Sequence Changes in a Three-Helix Minibinder against a Bacterial Pyrophosphokinase

The target was 2-amino-4-hydroxy-6-hydroxymethyldihydropteridine diphosphokinase from Bacillota, and the binder was a minibinder of 68 residues.

Target sequence: MNKVYLSLGSNLGDREENLKKAVYELSRWEGITLKKLSPIYETKPVGYLDQGMFLNIAAEVETDIEPYDFLKVINEIEKKLKRERIIRWGPRTIDIDILLYGNISLSSEILTIPHPRMWERAFVLIPLNDINPAIKKGDVYISDLIEKLPDKEGVTRYKKDWYKEV
Starting binder sequence, the first incumbent: GEEERREFLRILAEYEAVYRRLLRAGEFDEELYDEMVRLYQKLQIFMSKDPEFKRIYDEEGEKFEAEQ

A model of the two together, with the target as the first chain:
């Protein structure tokens, strides 16, 4: 079993409902066990005037699914949720990124682990720190990275205790 | 005004056309979905300025869903 850390985000439609549905799809997938969820955070978009604010979470799951197959699972969940919205009026967005997969390092055209931009993004690190404060970049705890990030001021707590398992 | 209303309705019609193409597609067309999202974001600008545009958008949405 490998511990996998994910970042989930949504900025269009019922953003909280989009996150709930994505977590539900992950939790019910055979071979994936949901372990931890962060609170929901709200993030100001960078540089764009016409984008809505993001809701972001971090999740910890356990799985034996190989990294490339796990990426396929992520892509299928994203497509499923987008497809479900087609018959309902109004689009949704849901982005699921793989941050860490156990202790592996992997770099290819379609998948890079650790995620190449995670270490510079407060909207990734702040929720991630809530679910595993022991995570480090090299010898540096992510809490110390967060303290130096200028974008941390744009990340605010949106909702705690937002997900109920069925 | 009337120019804004005409522009909004034009974008809304385009948005509906793209939406219907997505429904008819045999496979999920992510490029077309992204176009739908871009059109929606343009509509959001109008709706943020005047509740009448939001009302029109919602009425069209009710019609669309009733057809499905």
């Amino acid at each position: 079993m490998n511990k996998v850390y994910l970042s989930l985000g949504s900025n269009l439609g019922d953003r909280e409902e989009n996150l709930k549905k994505a977590v539900y799809e992950l939790s019910r997938w055979e071979g994936i066990t949901l372990k931890k969820l962060s609170p929901i955070y709200e993030t100001k978009p960078v540089g764009y005037l016409d984008q809505g604010m993001f809701l972001n979470i971090a999740a910890e799951v356990e799985t034996d699914i190989e990294p490339y197959d796990f990426l396929k699972v992520i892509n299928e969940i994203e497509k499923k949720l987008k497809r479900e919205r087609i018959i309902r009026w109004g689009p949704r967005t849901i982005d699921i990124d793989i941050l860490l997969y156990g202790n592996i390092s992997l770099s290819s055209e379609i998948l890079t682990i650790p995620h190449p931009r995670m270490w510079e993004r407060a909207f990734v690190l702040i929720p991630l720190n809530d679910i595993n404060p022991a995570i480090k970049k090299g010898d540096v705890y992510i809490s110390d990275l967060i303290e130096k990030l200028p974008d941390k001021e744009g990340v605010t707590r949106y909702k705690k205790d937002w997900y109920k398992e069925v | 005004g009337e120019e804004e209303r005409r522009e909004f309705l034009r974008i809304l019609a385009e948005y509906e056309a793209v939406y219907r193409r997505l429904l008819r597609a045999g496979e999920f067309d992510e490029e077309l979905y992204d176009e739908m999202v871009r059109l929606y974001q343009k509509l959001q600008i109008f709706m943020s300025k005047d509740p009448e545009f939001k009302r029109i958008y919602d009425e069209e949405g009710e019609k669309f869903e009733a057809e499905q």

Every structure and every binding outcome described here was computed from a modelled interface; none was measured.

1. What the Y40I variant did to binding, relative to the incumbent, was predicted to be a reduction. Tyr40 of the binder lay on helix 2, where its side chain packed against Leu12 and Pro91 of the target. The model could not place Ile40 with confidence, so any contacts it might have made remained uncertain. Isoleucine is also hydrophobic, so the loss probably reflected the missing aromatic ring and its reach rather than a change in polarity. The incumbent was retained.

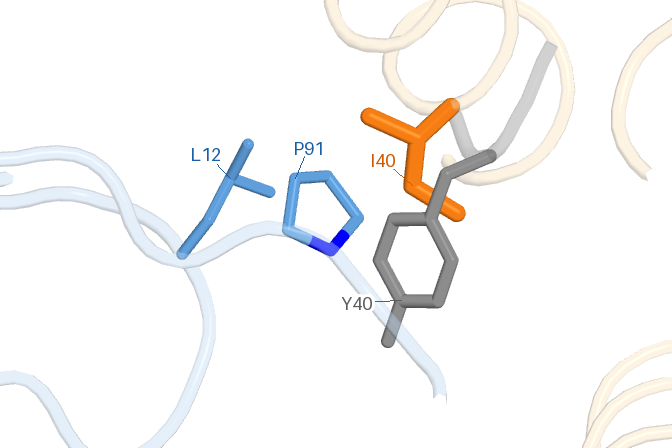
Close-up of Y40I, with the old side chain in gray, the new one in orange, and target residues Leu12 and Pro91 in blue. Throughout, dashed lines are the polar contacts of just the one model drawn; a bond that most other predictions lack is treated as absent in the text.

2. One would expect the F28N variant, compared with the incumbent, to bind the target more weakly. Phe28 of the binder sat in the loop between helices 1 and 2 and covered Lys79, Lys82, Arg83 and Ile86 on a helix of the target. No reliable position was found for Asn28. The likeliest reason is that asparagine, small and polar, could not replace the broad nonpolar surface that phenylalanine had laid over Ile86 and the hydrocarbon portions of the basic side chains. The replacement was not carried forward.

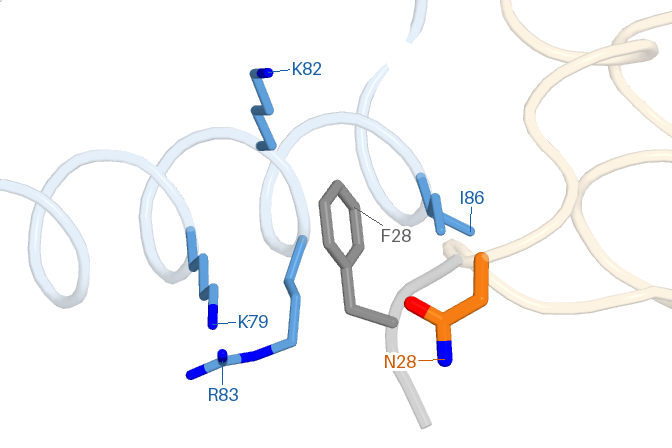
Close-up of F28N, with target residues Lys79, Lys82, Arg83 and Ile86.

3. Model output for L23Q: impaired binding to the target. Leu23, on helix 1 of the binder, had packed against two target isoleucines, Ile86 and Ile87. Gln23 was not confidently positioned. Glutamine is similar in length to leucine but polar, and burying its amide against isoleucine would be expected to cost more than it returned. The incumbent therefore still carried Leu23.

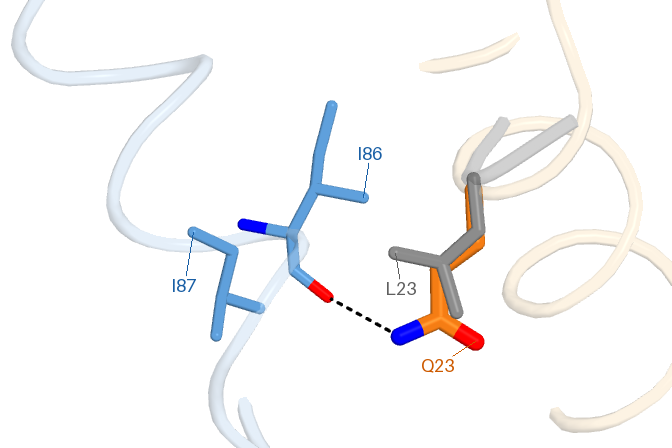
Close-up of L23Q, with target residues Ile86 and Ile87.

4. The Y19A variant was predicted to gain affinity for the target. Tyr19, on helix 1 of the binder, had packed against Ile86 and Trp89, and its side chain had hydrogen-bonded to the backbone of Arg88 and Gly90. Ala19 kept no steady contact with the target. Elsewhere, the side chain of Tyr15 gained a hydrogen bond to the backbone of Gly90 and Tyr33 came to pack on Pro91, while Met36 lost most of its hold on Pro91. The smaller side chain may have relieved crowding and let its neighbours settle better, although the contacts alone do not prove this. Y19A became the new incumbent.

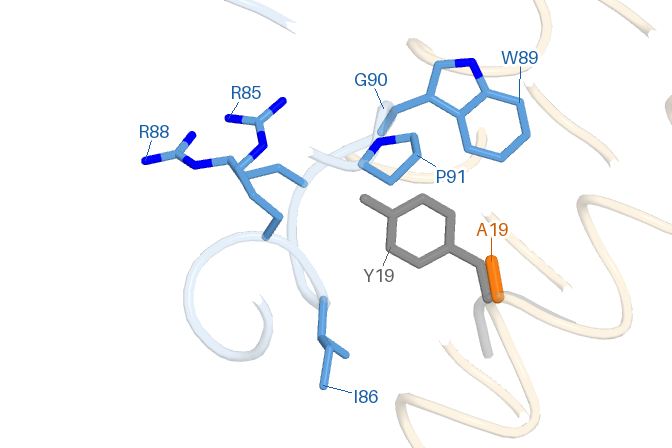
Close-up of Y19A, with target residues Arg85, Ile86, Arg88, Trp89, Gly90 and Pro91.

5. In the Y33R + E60Q variant, recognition of the target was predicted to be far poorer. Tyr33, on helix 2 of the binder, had packed against Lys82 and Pro91, and its side chain had hydrogen-bonded to the backbone of Arg92. Glu60, on helix 3, had packed against Trp89. Neither Arg33 nor Gln60 was placed with confidence. Arginine would have brought a positive charge towards Lys82, a plausible source of repulsion, but the two replacements were made together and the loss could not be assigned to either. The incumbent was unchanged.

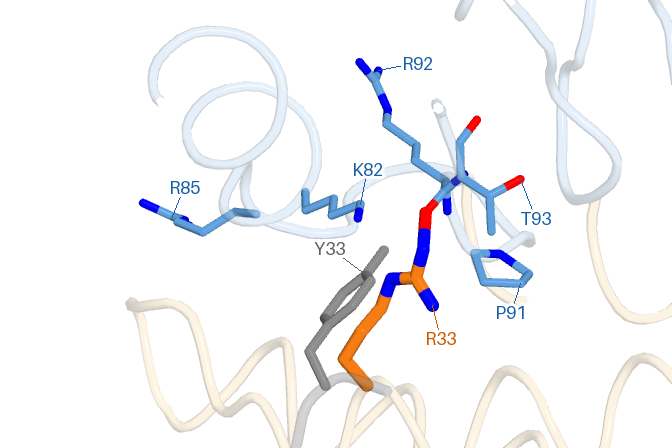
Close-up of Y33R, with target residues Lys82, Arg85, Pro91, Arg92 and Thr93.

6. Set against the incumbent, the I45V variant was computed to be equivalent. Ile45, towards the end of helix 2 of the binder, only grazed Asp50 of the target, and Val45 made no lasting contact there. The replacement removed a single methylene group from a side chain that contributed little, which probably explains the flat result. The incumbent kept Ile45.

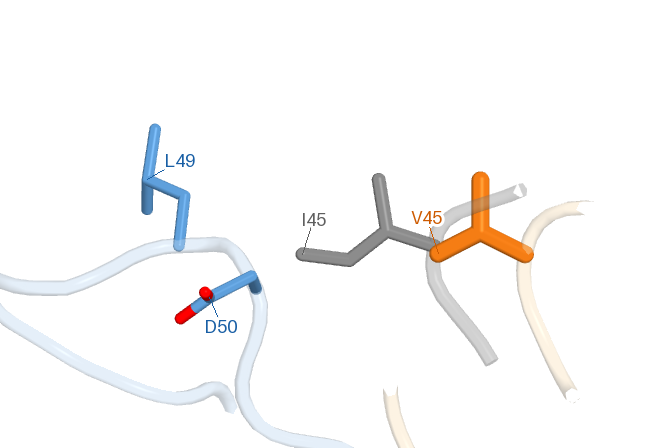
Close-up of I45V, with target residues Leu49 and Asp50.

7. What the M36F + E60G variant did to binding, relative to the incumbent, was predicted to be an improvement. Met36, on helix 2 of the binder, had made only a marginal contact with Pro91, whereas Phe36 packed against both Ile86 and Pro91. On helix 3, Glu60 had packed against Trp89, and Gly60 left only a trace of that contact. The side chain of Tyr33 gained a hydrogen bond to the backbone of Lys82, but Phe28 lost its contact with Ile86, and Glu65 lost both its packing on Trp89 and its hydrogen bond to that residue's backbone. The aromatic ring at position 36 offers a reasonable explanation for the gain, yet the pairing left the share of each replacement open. Both were carried forward.

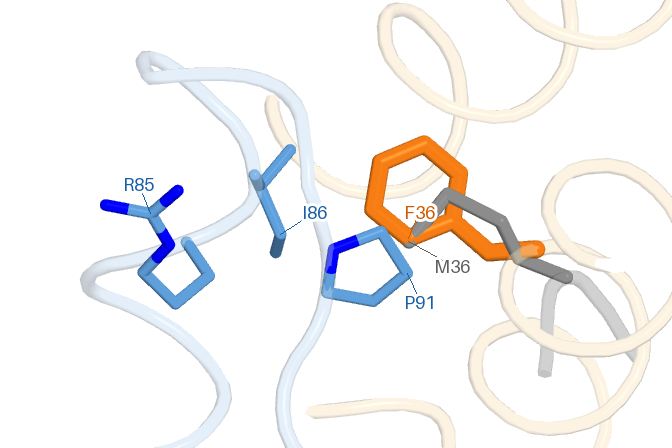
Close-up of M36F, with target residues Arg85, Ile86 and Pro91.

8. One would expect the Q41E + E62K variant, compared with the incumbent, to bind the target just as tightly. Gln41, on helix 2 of the binder, touched Leu12 only lightly, and Glu41 did the same. Position 62, on helix 3, had no steady contact with the target as either glutamate or lysine. The hydrogen bond from Tyr33 to the backbone of Lys82 disappeared without a predicted penalty. Both changes of charge probably fell too far from the main contacts to matter. The incumbent stood.

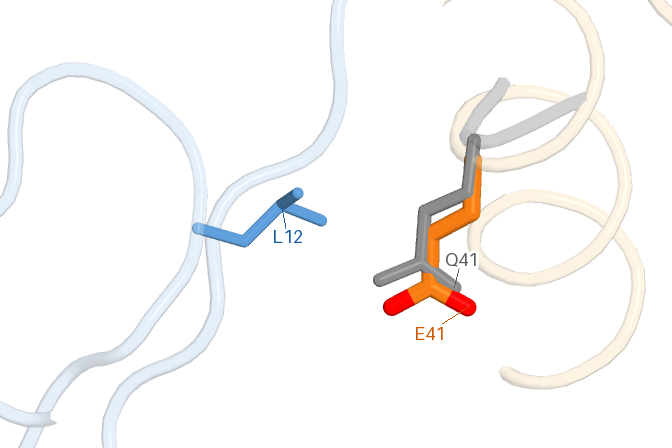
Close-up of Q41E, with target residue Leu12.

9. Model output for Y15W: severely impaired binding to the target. Tyr15, on helix 1 of the binder, had packed against Trp89 and Pro91, and its side chain had hydrogen-bonded to the backbone of Gly90. Trp15 retained only a slight contact with Pro91, and Gln68, at the binder's C-terminus, lost its packing on Ile87. Tryptophan is aromatic too, so the probable difficulty was its greater bulk in a site already fitted to tyrosine. Tyr15 remained in the incumbent.

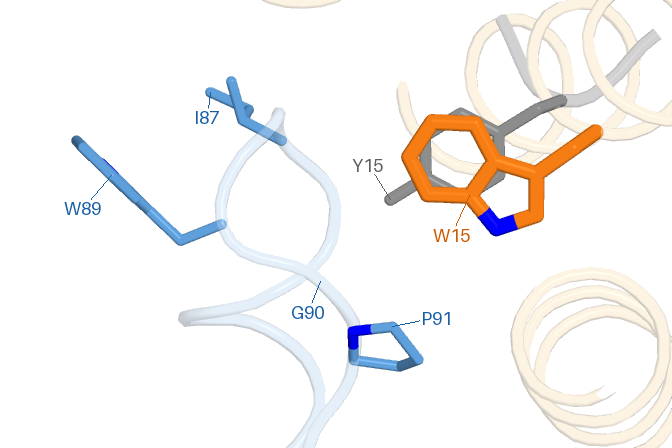
Close-up of Y15W, with target residues Ile87, Trp89, Gly90 and Pro91.

10. The S48A variant was predicted to keep the affinity of the incumbent. Ser48, on helix 2 of the binder, had no steady contact with the target, and neither did Ala48. Removing one small hydroxyl group away from the interface would be expected to change little. The incumbent was left as it was.

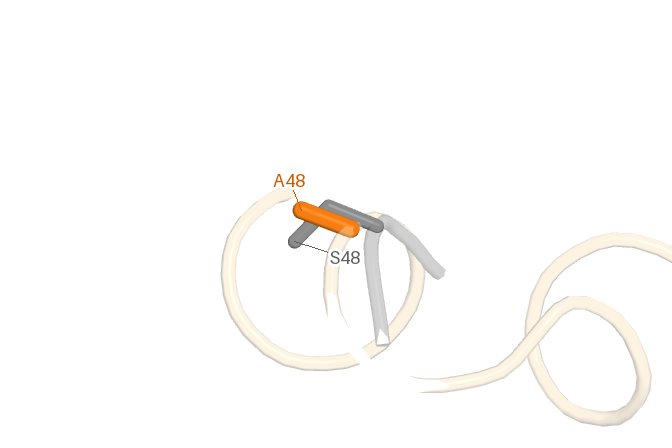
Close-up of S48A, where no target residue lies close enough to be drawn.

11. In the L23F variant, recognition of the target was predicted to be far poorer. Leu23 of the binder had packed against Ile86 and Ile87, but Phe23 held only Ile87. Around it, Phe36 exchanged Ile86 for Gly90, Tyr33 lost its hydrogen bond to the backbone of Lys82, and Gln68 lost Ile87. Phe28 regained Ile86, and the side chain of Glu65 regained a hydrogen bond to the backbone of Trp89. Phenylalanine is as nonpolar as the site seems to require, so its larger size was the likelier fault. Leu23 was kept.

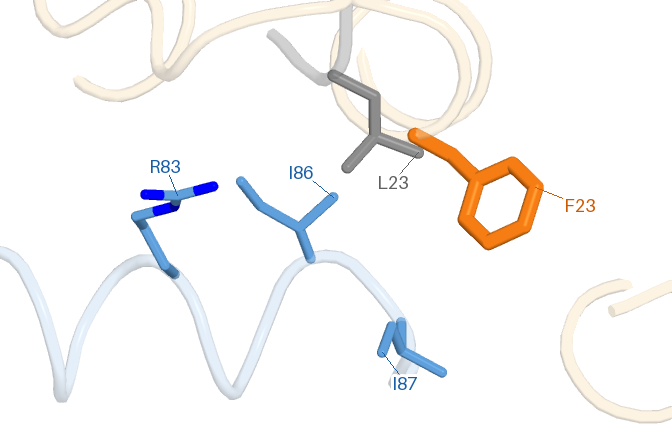
Close-up of L23F, with target residues Arg83, Ile86 and Ile87.

12. Compared with the incumbent, which now carried Phe36 and Gly60, the I45V variant was again computed to be equivalent. Neither Ile45 nor Val45 of the binder made steady contact with the target in this context. The earlier reading still fitted: a small change in size at the margin of the interface had little to act upon. Ile45 stayed in the incumbent.

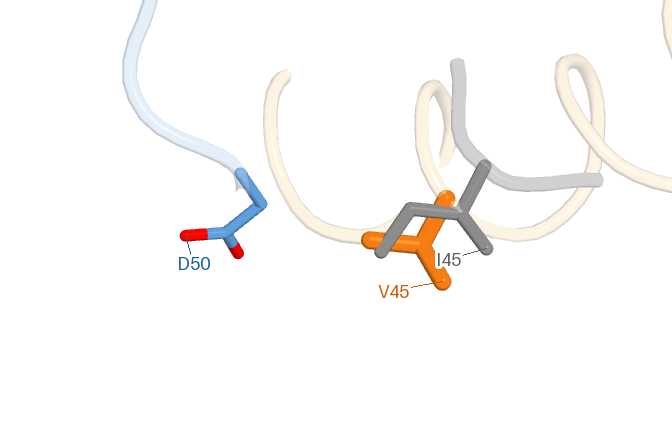
Close-up of I45V in the later incumbent, with target residue Asp50.

13. What the F36W variant did to binding, relative to the incumbent, was predicted to be an improvement. Phe36 of the binder had packed against Ile86 and Pro91; Trp36 kept both and added Arg85 and Gly90. The side-chain hydrogen bonds from Tyr15 to the backbone of Gly90 and from Tyr33 to the backbone of Lys82 were both lost. The wider aromatic surface of tryptophan probably more than compensated for them. F36W was carried forward.

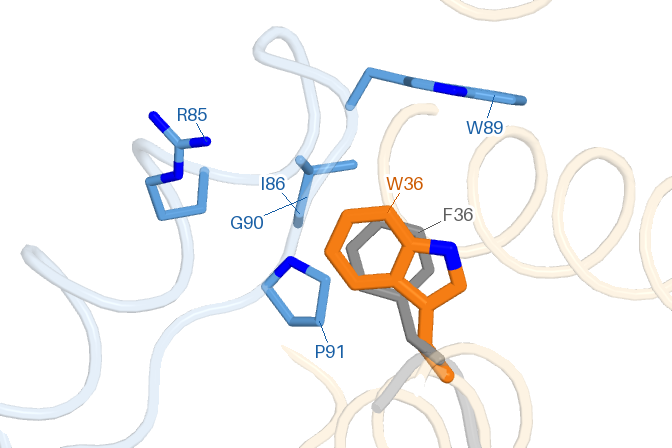
Close-up of F36W, with target residues Arg85, Ile86, Trp89, Gly90 and Pro91.

14. One would expect the F28S variant, compared with the incumbent, to bind the target much more weakly. Phe28, in the binder's first loop, was packing against Lys79, Lys82 and Arg83. Ser28 could not be placed confidently. Like asparagine at this position, serine is small and polar, and it probably left the hydrocarbon parts of these basic residues uncovered. The incumbent retained Phe28.

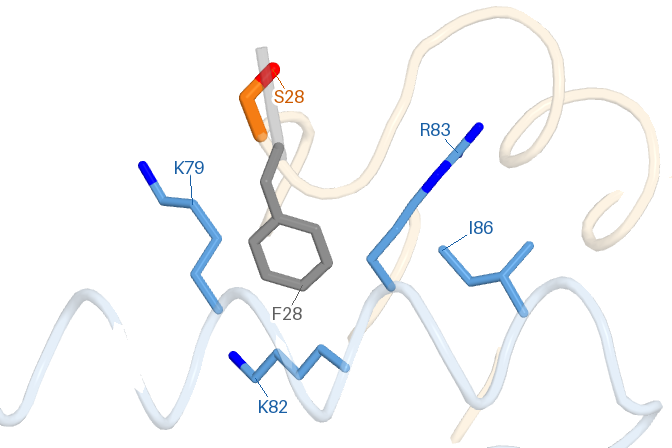
Close-up of F28S, with target residues Lys79, Lys82, Arg83 and Ile86.

15. Model output for Y33K: severely impaired binding to the target. Tyr33 of the binder had packed against Lys82, Ile86 and Pro91, with its side chain hydrogen-bonded to the backbone of Arg92. No dependable position emerged for Lys33. Here the replacement stood alone, so the predicted loss belonged to position 33. Lysine, like arginine, lacks the aromatic ring and would add positive charge near Lys82. Tyr33 was kept.

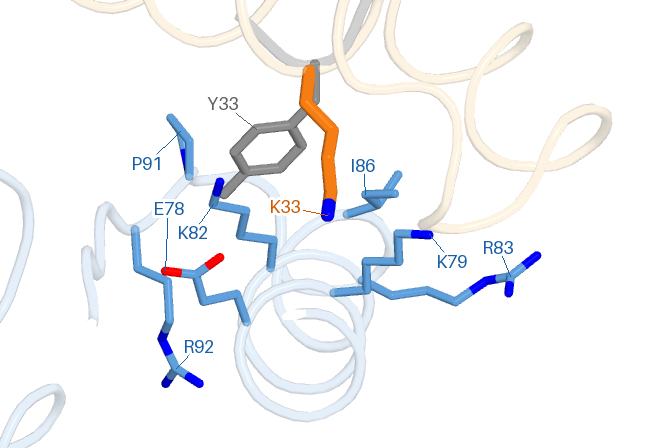
Close-up of Y33K, the variant laid onto the earlier design's pose, with target residues Glu78, Lys79, Lys82, Arg83, Ile86, Pro91 and Arg92.

16. The E16D + L22E variant was predicted to lose much of its affinity for the target. Both positions lay on helix 1 of the binder, where Glu16 had packed against Trp89 and Leu22 against Ile86. Neither Asp16 nor Glu22 was confidently placed. Setting a charged glutamate against Ile86 is the more obvious liability, but the shorter Asp16 may also have contributed, and the pair was not separated. The incumbent was unchanged.

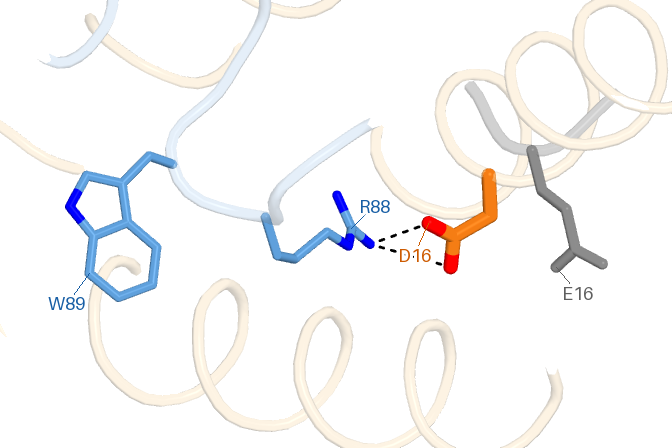
Close-up of E16D, with target residues Arg88 and Trp89.

The best design overall was therefore the incumbent from the F36W variant, which differed from the start by Y19A, M36W and E60G. Its binding was predicted to be far better than that of the starting design.

Final binder sequence: GEEERREFLRILAEYEAVARRLLRAGEFDEELYDEWVRLYQKLQIFMSKDPEFKRIYDEGGEKFEAEQ

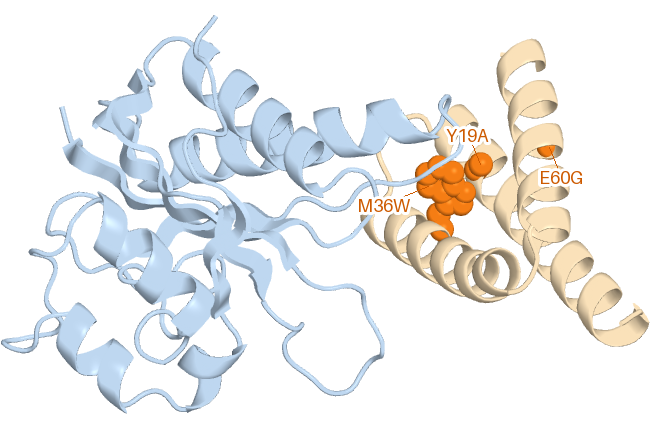
The whole final complex, with the target in pale blue, the binder in pale orange, and the side chains that differ from the start shown as orange spheres.

The predictions favored a binder that covers the target's Ile86–Pro91 stretch with closely fitted nonpolar and aromatic side chains. Position 36 favored a broad aromatic: tryptophan improved on phenylalanine in isolation, while the earlier step from methionine was coupled to E60G. Tyrosine was preferred at positions 15, 33 and 40 over every replacement tried, which argues against extra bulk at 15, a basic side chain at 33, and the loss of the ring at 40. Position 28 needed a large nonpolar side chain over Lys79, Lys82 and Arg83, and small polar ones were predicted to fail there. Position 23 called for a nonpolar side chain of leucine's size, since both a polar and a larger one were disfavored.

More contact was not always better, because alanine at position 19 was favored over a tyrosine with several interactions. Glycine was tolerated at position 60 alongside M36F, though its own effect is unknown. Leu22 and Glu16 are best left alone until they are tested separately. Positions 41, 45, 48 and 62 tolerated the changes tried and offered little leverage, so further effort is better spent on the side chains facing Ile86, Trp89 and Pro91.